Nanobody recognition of an ASCH domain-containing protein

A glutamine on one helix of the target lay against the nanobody's second binding loop, CDR2, offering both hydrogen bonds and a surface for packing. The target was an ASCH domain-containing protein from Bacteria candidate phyla, possibly a single domain of it. All structures and changes in binding described here were computed, and none was measured.

Target sequence: MKTTFNVQEPYRSQLLRGEKSIEGRLNKGKFSNLMPGDKIELENTGQIFLVERIAHYKNFQTMLQQEDISKIIPGISKIEEGITLYHQFYTPVQEKEYGVLAIHLKKEE

Starting nanobody: QVQLQESGGGLVQPGGSLRLSCAASGSTSSISAMGWYRQPPGKQREWVATITRYGITHYADSVKGRFAISRDNAKNTVYLQMNDLKPEDTAVYYCNAYYDDEVSWGQGTQVTVSS

Co-folded model of the target and the binder:
Amino acid sequence: MKTTFNVQEPYRSQLLRGEKSIEGRLNKGKFSNLMPGDKIELENTGQIFLVERIAHYKNFQTMLQQEDISKIIPGISKIEEGITLYHQFYTPVQEKEYGVLAIHLKKEE
Amino acid sequence: QVQLQESGGGLVQPGGSLRLSCAASGSTSSISAMGWYRQPPGKQREWVATITRYGITHYADSVKGRFAISRDNAKNTVYLQMNDLKPEDTAVYYCNAYYDDEVSWGQGTQVTVSS
């Protein structure tokens, strides 16, 4: 079974160009089942990514502090700006309930 | 679960302006971002602009400075103000919405820029 994922622009294009290599998600649903070595496809692109490793954090703030923010959200260097961006998509209640994944991706071929 | 309806397309002369609208219905409280895409004749669909739940905007380089995306949360409607239109802006314009790792698309509205 192949797992696909959706990413909105501009982050979708950043993944395809290799500028972004870390995908931040809530630890829920299909993302909670990912393991290092799994392959996932950016939907409708044919581009496969290898999951190199998965780091778990209690919230997006901690993820952005511990990971290379330039590989998560290219063009943003301030942690507070990154937190504001992630809260466009996920609520603090969801963060507390599920926790957060930093999914390290390698473009295949 | 989310339905999208575009409107506002039409024929306009180069240098003119149009305002597109995209009304969302259904499970609209779950929408985290909405965007505009366009498909020029004989080409693949390309991204134009995105607006997030609380108003962060992003634009493709080809439209930056000429187009402005905005939203009216009370009406669950996103707008694309298109100024200084050029023949290469001719396309079917599509609205989409991201929610719960899913994407819904509208049916599209034709924009034609011709003298």
């Amino acid at each position: 079974m192949k797992t696909t994922f959706n990413v909105q622009e501009p982050y979708r294009s950043q993944l395809l160009r290799g500028e972004k290599s870390i995908e931040g998600r809530l630890n829920k649903g299909k993302f909670s089942n990912l393991m290092p070595g799994d392959k996932i496809e950016l939907e409708n692109t044919g581009q496969i990514f290898l999951v190199e490793r998965i780091a778990h954090y209690k919230n997006f703030q901690t993820m952005l502090q511990q990971e290379d923010i330039s590989k998560i959200i290219p063009g943003i260097s301030k942690i507070e700006e990154g937190i504001t961006l992630y809260h466009q998509f996920y609520t603090p209640v969801q963060e507390k309930e599920y926790g957060v994944l930093a999914i390290h991706l390698k473009k295949e071929e | 679960q989310v339905q999208l309806q575009e409107s506002g397309g039409g024929l306009v002369q180069p240098g003119g302006s149009l305002r597109l609208s995209c009304a969302a219905s259904g499970s609209t409280s779950s929408i985290s971002a909405m965007g505009w895409y366009r498909q020029p004749p004989g080409k693949q669909r390309e991204w134009v602009a995105t607006i997030t739940r609380y108003g962060i905007t992003h634009y493709a380089d080809s439209v930056k400075g000429r187009f402005a995306i905005s939203r009216d949360n009370a009406k669950n409607t996103v707008y694309l103000q298109m100024n200084d239109l050029k023949p290469e802006d001719t396309a079917v314009y599509y609205c989409n919405a991201y929610y719960d790792d899913e994407v819904s698309w509208g049916q599209g509205t034709q924009v034609t820029v011709s003298s």

That glutamine was Q88, and the site also took in its neighbor F89, a stretch from N6 to P10, and the basic residues R25 and K30. Numbering is sequential along each chain and follows no antibody scheme. Each variant carried mutations in the nanobody and was compared with the parent, the best design up to that point.

1. S32D added a charge in CDR1, where serine touched target F89. Y98F removed the hydroxyl from a CDR3 tyrosine that contacted target V7 and Q8 and hydrogen-bonded to the V7 backbone. The variant ranked far lower, with no reliable binding mode. A carboxylate beside an aromatic ring or the missing hydroxyl could have been responsible.

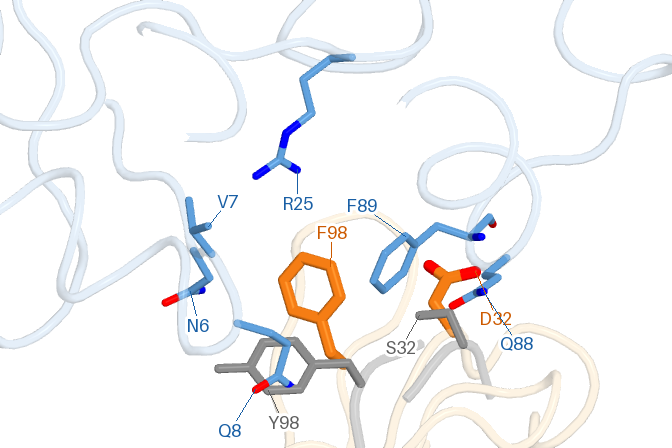
Y98F and S32D near target V7, Q8 and F89, with old side chains gray, new ones orange and target residues blue. Here and below, any dashes link polar atoms that lie close in one sampled model; the text goes by what most predictions agree on, which may be fewer bonds.

2. S32T added a methyl group beside target F89, while V103Y enlarged a CDR3 valine resting on target N6. The calculation strongly disfavored the pair. It could not place the nanobody with confidence, leaving the cause unclear.

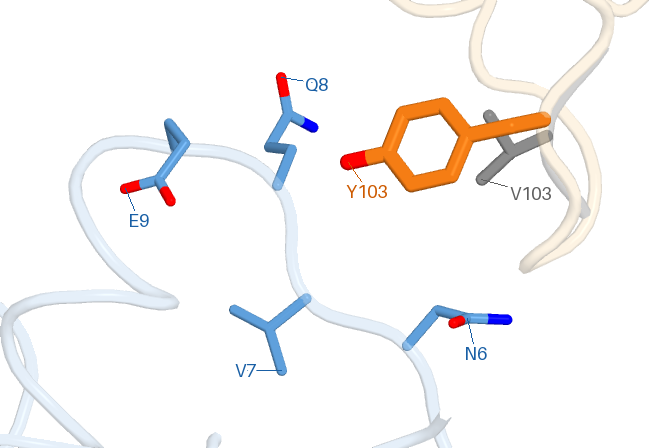
V103Y beside target N6, V7, Q8 and E9.

3. T28V altered a CDR1 residue without lasting target contact, and H58N replaced a CDR2 histidine lying against target P10. This variant ranked higher and became the parent. N58 still met P10 and V28 remained uninvolved, so the contacts did not explain the gain.

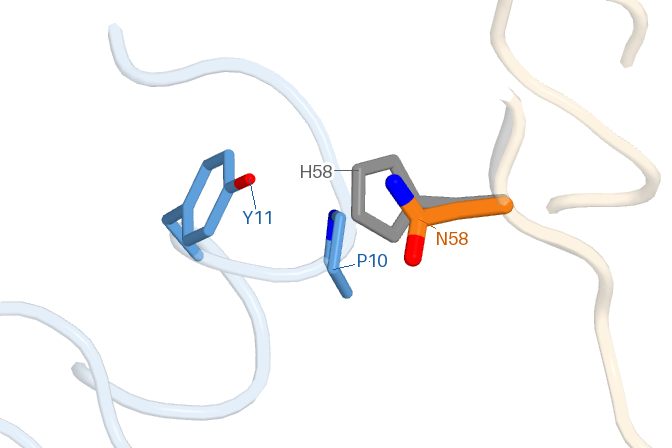
H58N beside target P10 and Y11.

4. S32L and N58L put leucines in place of small polar residues touching target F89 and P10, respectively. The result was a much poorer predicted binder. No dependable pose emerged; although both partners are hydrophobic, leucine's shape may not have suited one of the sites.

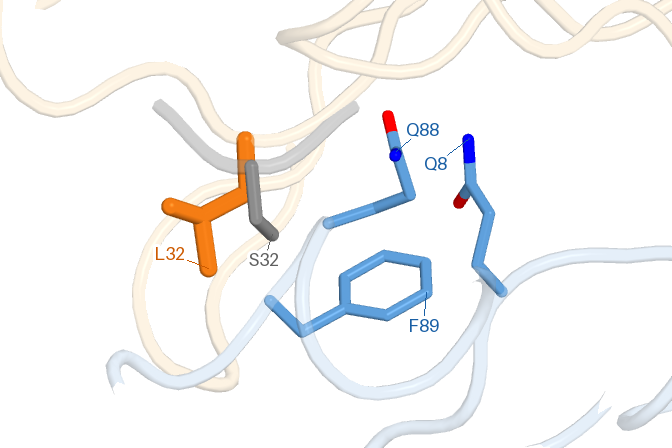
S32L near target Q8, Q88 and F89.

5. I56H replaced a CDR2 isoleucine nestled against target L85 and Q88, and V103Q replaced the valine on target N6. The design ranked far lower, its placement uncertain. Both mutations made an aliphatic contact more polar, which plausibly cost hydrophobic packing.

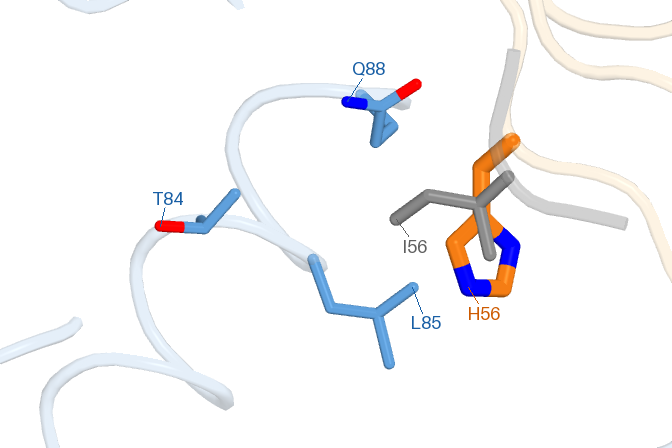
I56H beside target T84, L85 and Q88.

6. R53H shortened a CDR2 arginine that hydrogen-bonded to the backbone of target Q88, while V103I extended the valine beside target N6. The calculation heavily disfavored this variant and settled on no clear pose. Histidine lacks arginine's reach, but its effect could not be separated from the isoleucine's.

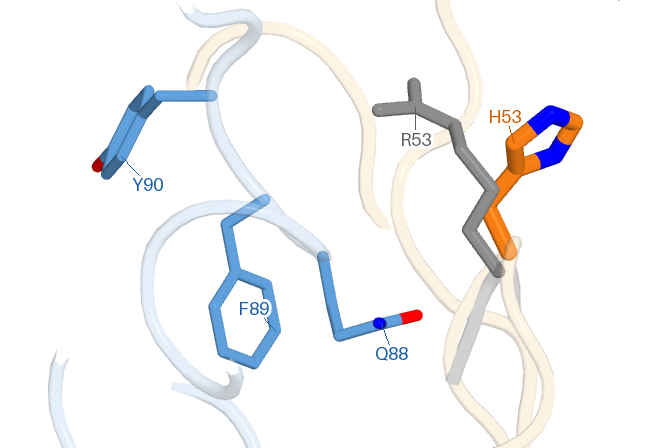
R53H near target Q88, F89 and Y90.

7. S32R and Y98R introduced arginines where serine met target F89 and tyrosine met target V7 and Q8. The modelled interaction became much weaker, with no trustworthy arrangement. Added positive charge near target R25 may have been repulsive.

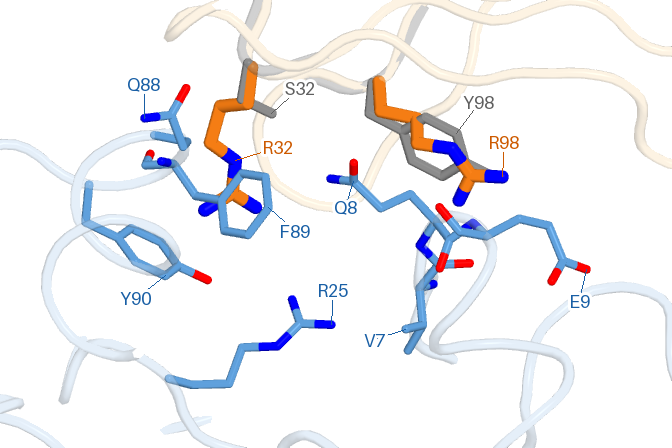
Y98R and S32R, laid onto the parent's pose, near target V7, Q8, R25 and F89.

8. R53Y replaced the arginine bonded to the backbone of target Q88. D101T replaced a CDR3 aspartate that formed salt bridges with target R25 and K30, hydrogen-bonded with N6 and touched F5 and F31. Together they were predicted to destabilize the complex greatly. The pose was unresolved, and lost charge pairing was a likely contributor.

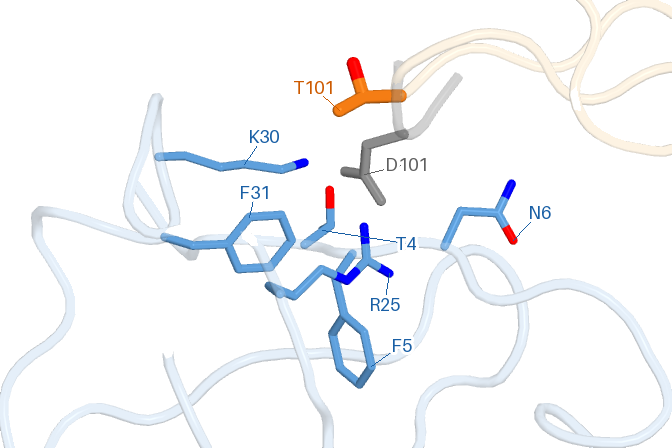
D101T among target N6, R25, K30 and F31.

9. S32R, at the contact with target F89, was paired with Y54D in CDR2, where tyrosine lay on target Q88 and bonded to it through its own backbone. The variant ranked far lower and lacked a convincing pose. Aspartate could in principle keep the backbone bond, but could not supply the ring's packing surface.

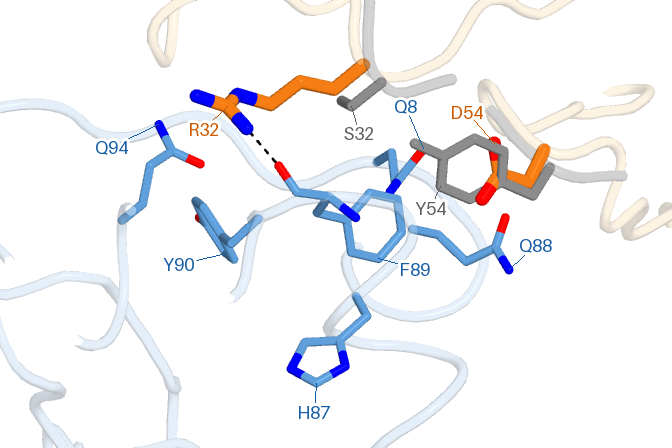
S32R and Y54D near target H87, Q88 and F89.

10. S32T changed the serine against target F89, and I56R changed the isoleucine against target L85 and Q88. This was a far poorer predicted binder, without a well-defined position on the target. A charged group probably suited the L85 surface badly.

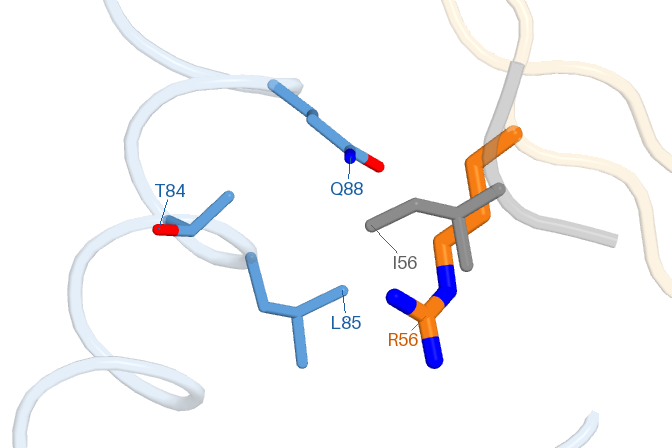
I56R beside target T84, L85 and Q88.

11. S32E and N58D placed acids at the contacts with target F89 and P10. The calculation strongly disfavored them and gave no credible complex. Neither target side chain could compensate a partly buried negative charge, a possible reason for the loss.

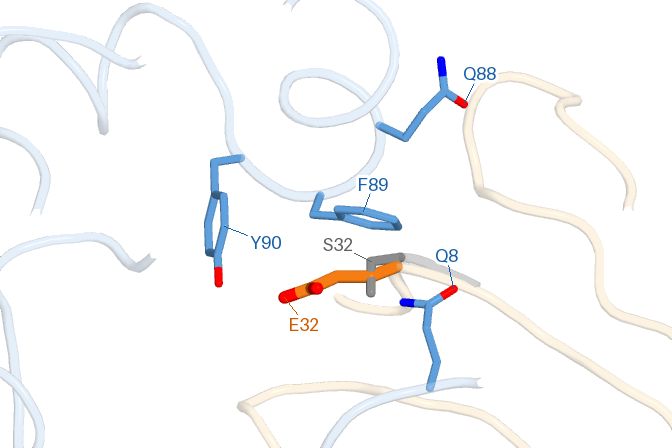
S32E, laid onto the parent's pose, near target Q8, Q88 and F89.

12. A33S in CDR1 and G55L in CDR2 altered residues that only grazed target Q8 and Q88, respectively. The modelled interaction became weaker. S33 hydrogen-bonded to Q8 and the nanobody's Y98 reached target N6, but L55 stayed peripheral and its neighbor I56 lost target L85. Replacing a flexible glycine may have disturbed CDR2, outweighing the new bond.

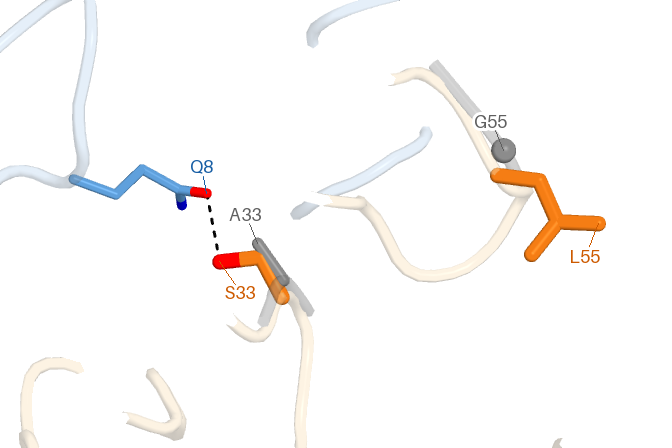
A33S and G55L, with target Q8.

13. R53Y again removed the arginine bonded to target Q88, now alongside D101N at the salt bridges to target R25 and K30. The design ranked far lower, with no reliable pose. Asparagine kept aspartate's shape, suggesting that charge mattered, although R53Y accompanied both mutations at position 101 and could itself explain both losses.

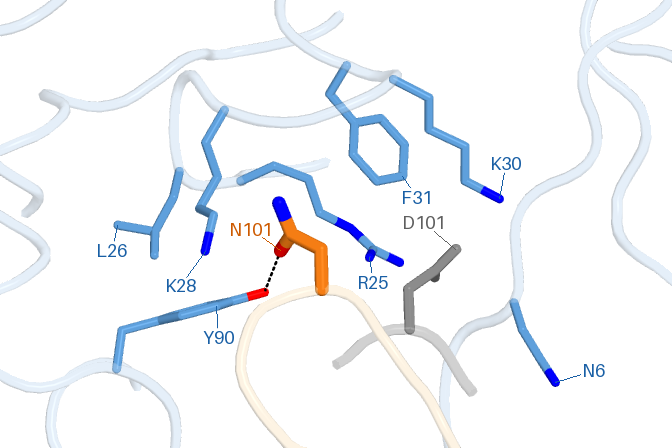
D101N among target N6, R25, K30 and F31.

14. S32V and V103F put larger hydrophobic side chains where serine touched target F89 and valine touched target N6. The pair was predicted to stabilize the complex greatly and was carried forward. V32 stayed on F89, while F103 spanned N6 and Q8. The nanobody's Y37 gained a hydrogen bond to Q8, T50 contacted Q8, and Y98 bonded to the N6 backbone. Closer enclosure of Q8 apparently outweighed losing the R53 bond to Q88 and the Y98 contact with V7.

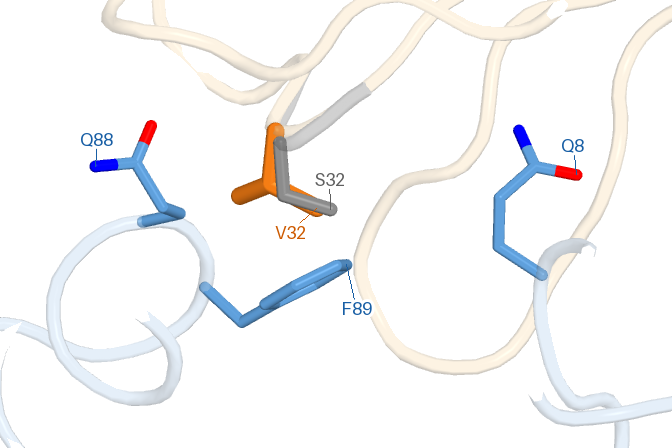
S32V near target Q8, Q88 and F89.

15. Y54K and I56D introduced charges at the tyrosine on target Q88 and the isoleucine on target L85 and Q88. The variant was a much poorer predicted binder and could not be positioned reliably. CDR2 had probably lost the nonpolar surface it laid against this helix.

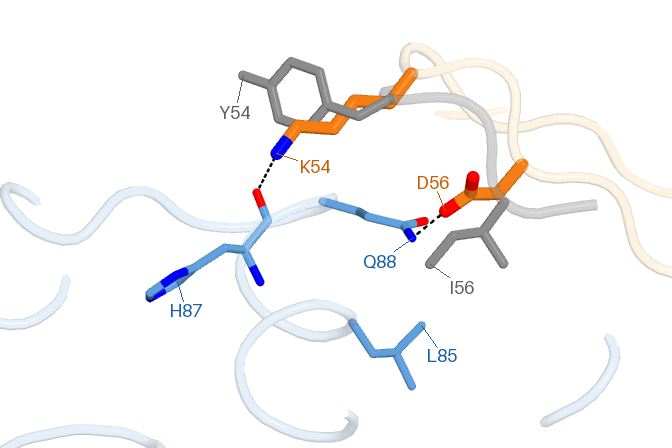
Y54K and I56D beside target L85, H87 and Q88.

16. N58Y enlarged the asparagine on target P10, and N96Q lengthened a CDR3 residue that just brushed target Q8. The calculation heavily disfavored the combination, leaving its pose in doubt. Either larger side chain may have crowded the interface.

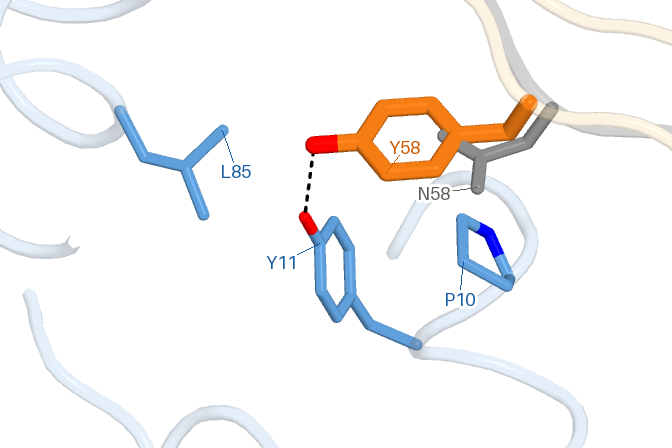
N58Y near target P10, Y11 and L85.

17. N58T changed the same contact with target P10. Y98W replaced the tyrosine that bonded to the backbone of target N6 and touched N6, Q8 and F89. The modelled interaction weakened sharply. T58 hardly reached P10, and W98 lay along N6, V7 and Q8 without the bond or the F89 contact. The nanobody's Y37 lost its bond to Q8, and T50 lost Q8 and its bond to the target E9 backbone. The bulkier indole may have unsettled this network.

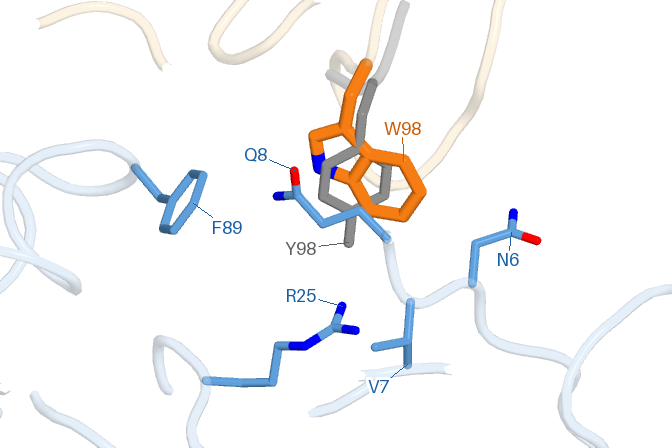
Y98W among target N6, V7, Q8 and F89.

18. V32T put a hydroxyl on the residue against target F89, and M34F replaced a CDR1 methionine with only marginal contact to target Q8. The variant ranked higher and became the parent. T32 and F34 kept those same contacts, leaving the gain unexplained. Threonine was evidently acceptable here, so the losses in variants 2 and 10 may have come from its partner mutations or the earlier background.

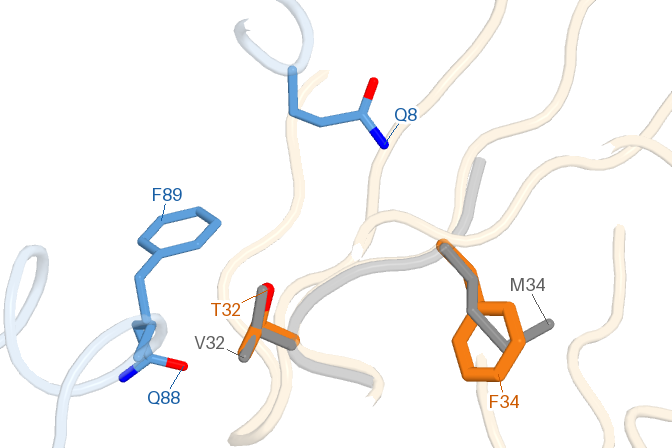
V32T and M34F near target Q8, Q88 and F89.

19. T32Y enlarged the residue on target F89, while F103L removed the ring spanning target N6 and Q8. The design ranked far lower. Y32 still touched F89 and the nanobody's R53 regained its bond to Q88, but L103 reached only N6. The nanobody also lost the Y37 bond to Q8 and the Y98 links to the N6 backbone and F89. This partial reversal of variant 14 suggested that F103 supported the network around Q8, though Y32 may also have disrupted it.

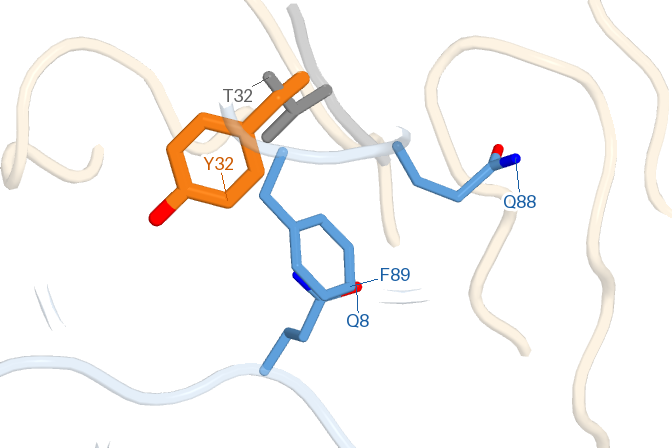
T32Y near target Q8, Q88 and F89.

The best design overall was variant 18, carrying T28V, S32T, M34F, H58N and V103F. It ranked far higher than the starting nanobody, and its interface was predicted with confidence.

Final nanobody: QVQLQESGGGLVQPGGSLRLSCAASGSVSSITAFGWYRQPPGKQREWVATITRYGITNYADSVKGRFAISRDNAKNTVYLQMNDLKPEDTAVYYCNAYYDDEFSWGQGTQVTVSS

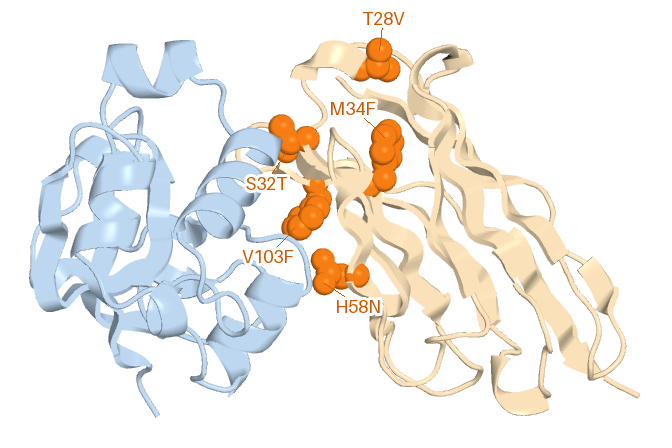
The final complex, with the target pale blue, the nanobody pale orange and side chains that differ from the start as orange spheres.

The predictions favored a binder that enclosed the target's N6 to P10 stretch. Nanobody F103 and Y98 covered N6 and Q8, with Y98 bonding to the backbone, while Y37 and T50 supplied hydrogen bonds to Q8 and E9. W47 and a compact N58 lay against P10, and the acidic D101 paired with R25 and K30. On the target's helix, the favored arrangement had nanobody T52 and the Y54 backbone bonding to Q88, hydrophobic I56 against L85, and a small neutral residue at 32, such as threonine or valine, beside F89.

Designs were disfavored when they placed charge or bulk at nanobody position 32, added charge at 54 or 56, replaced Y98, or neutralized D101. Position 103 fared best as phenylalanine, and even the similar tyrosine appeared only in a disfavored variant. Because every mutation came paired with another, these preferences remained inferences about individual positions.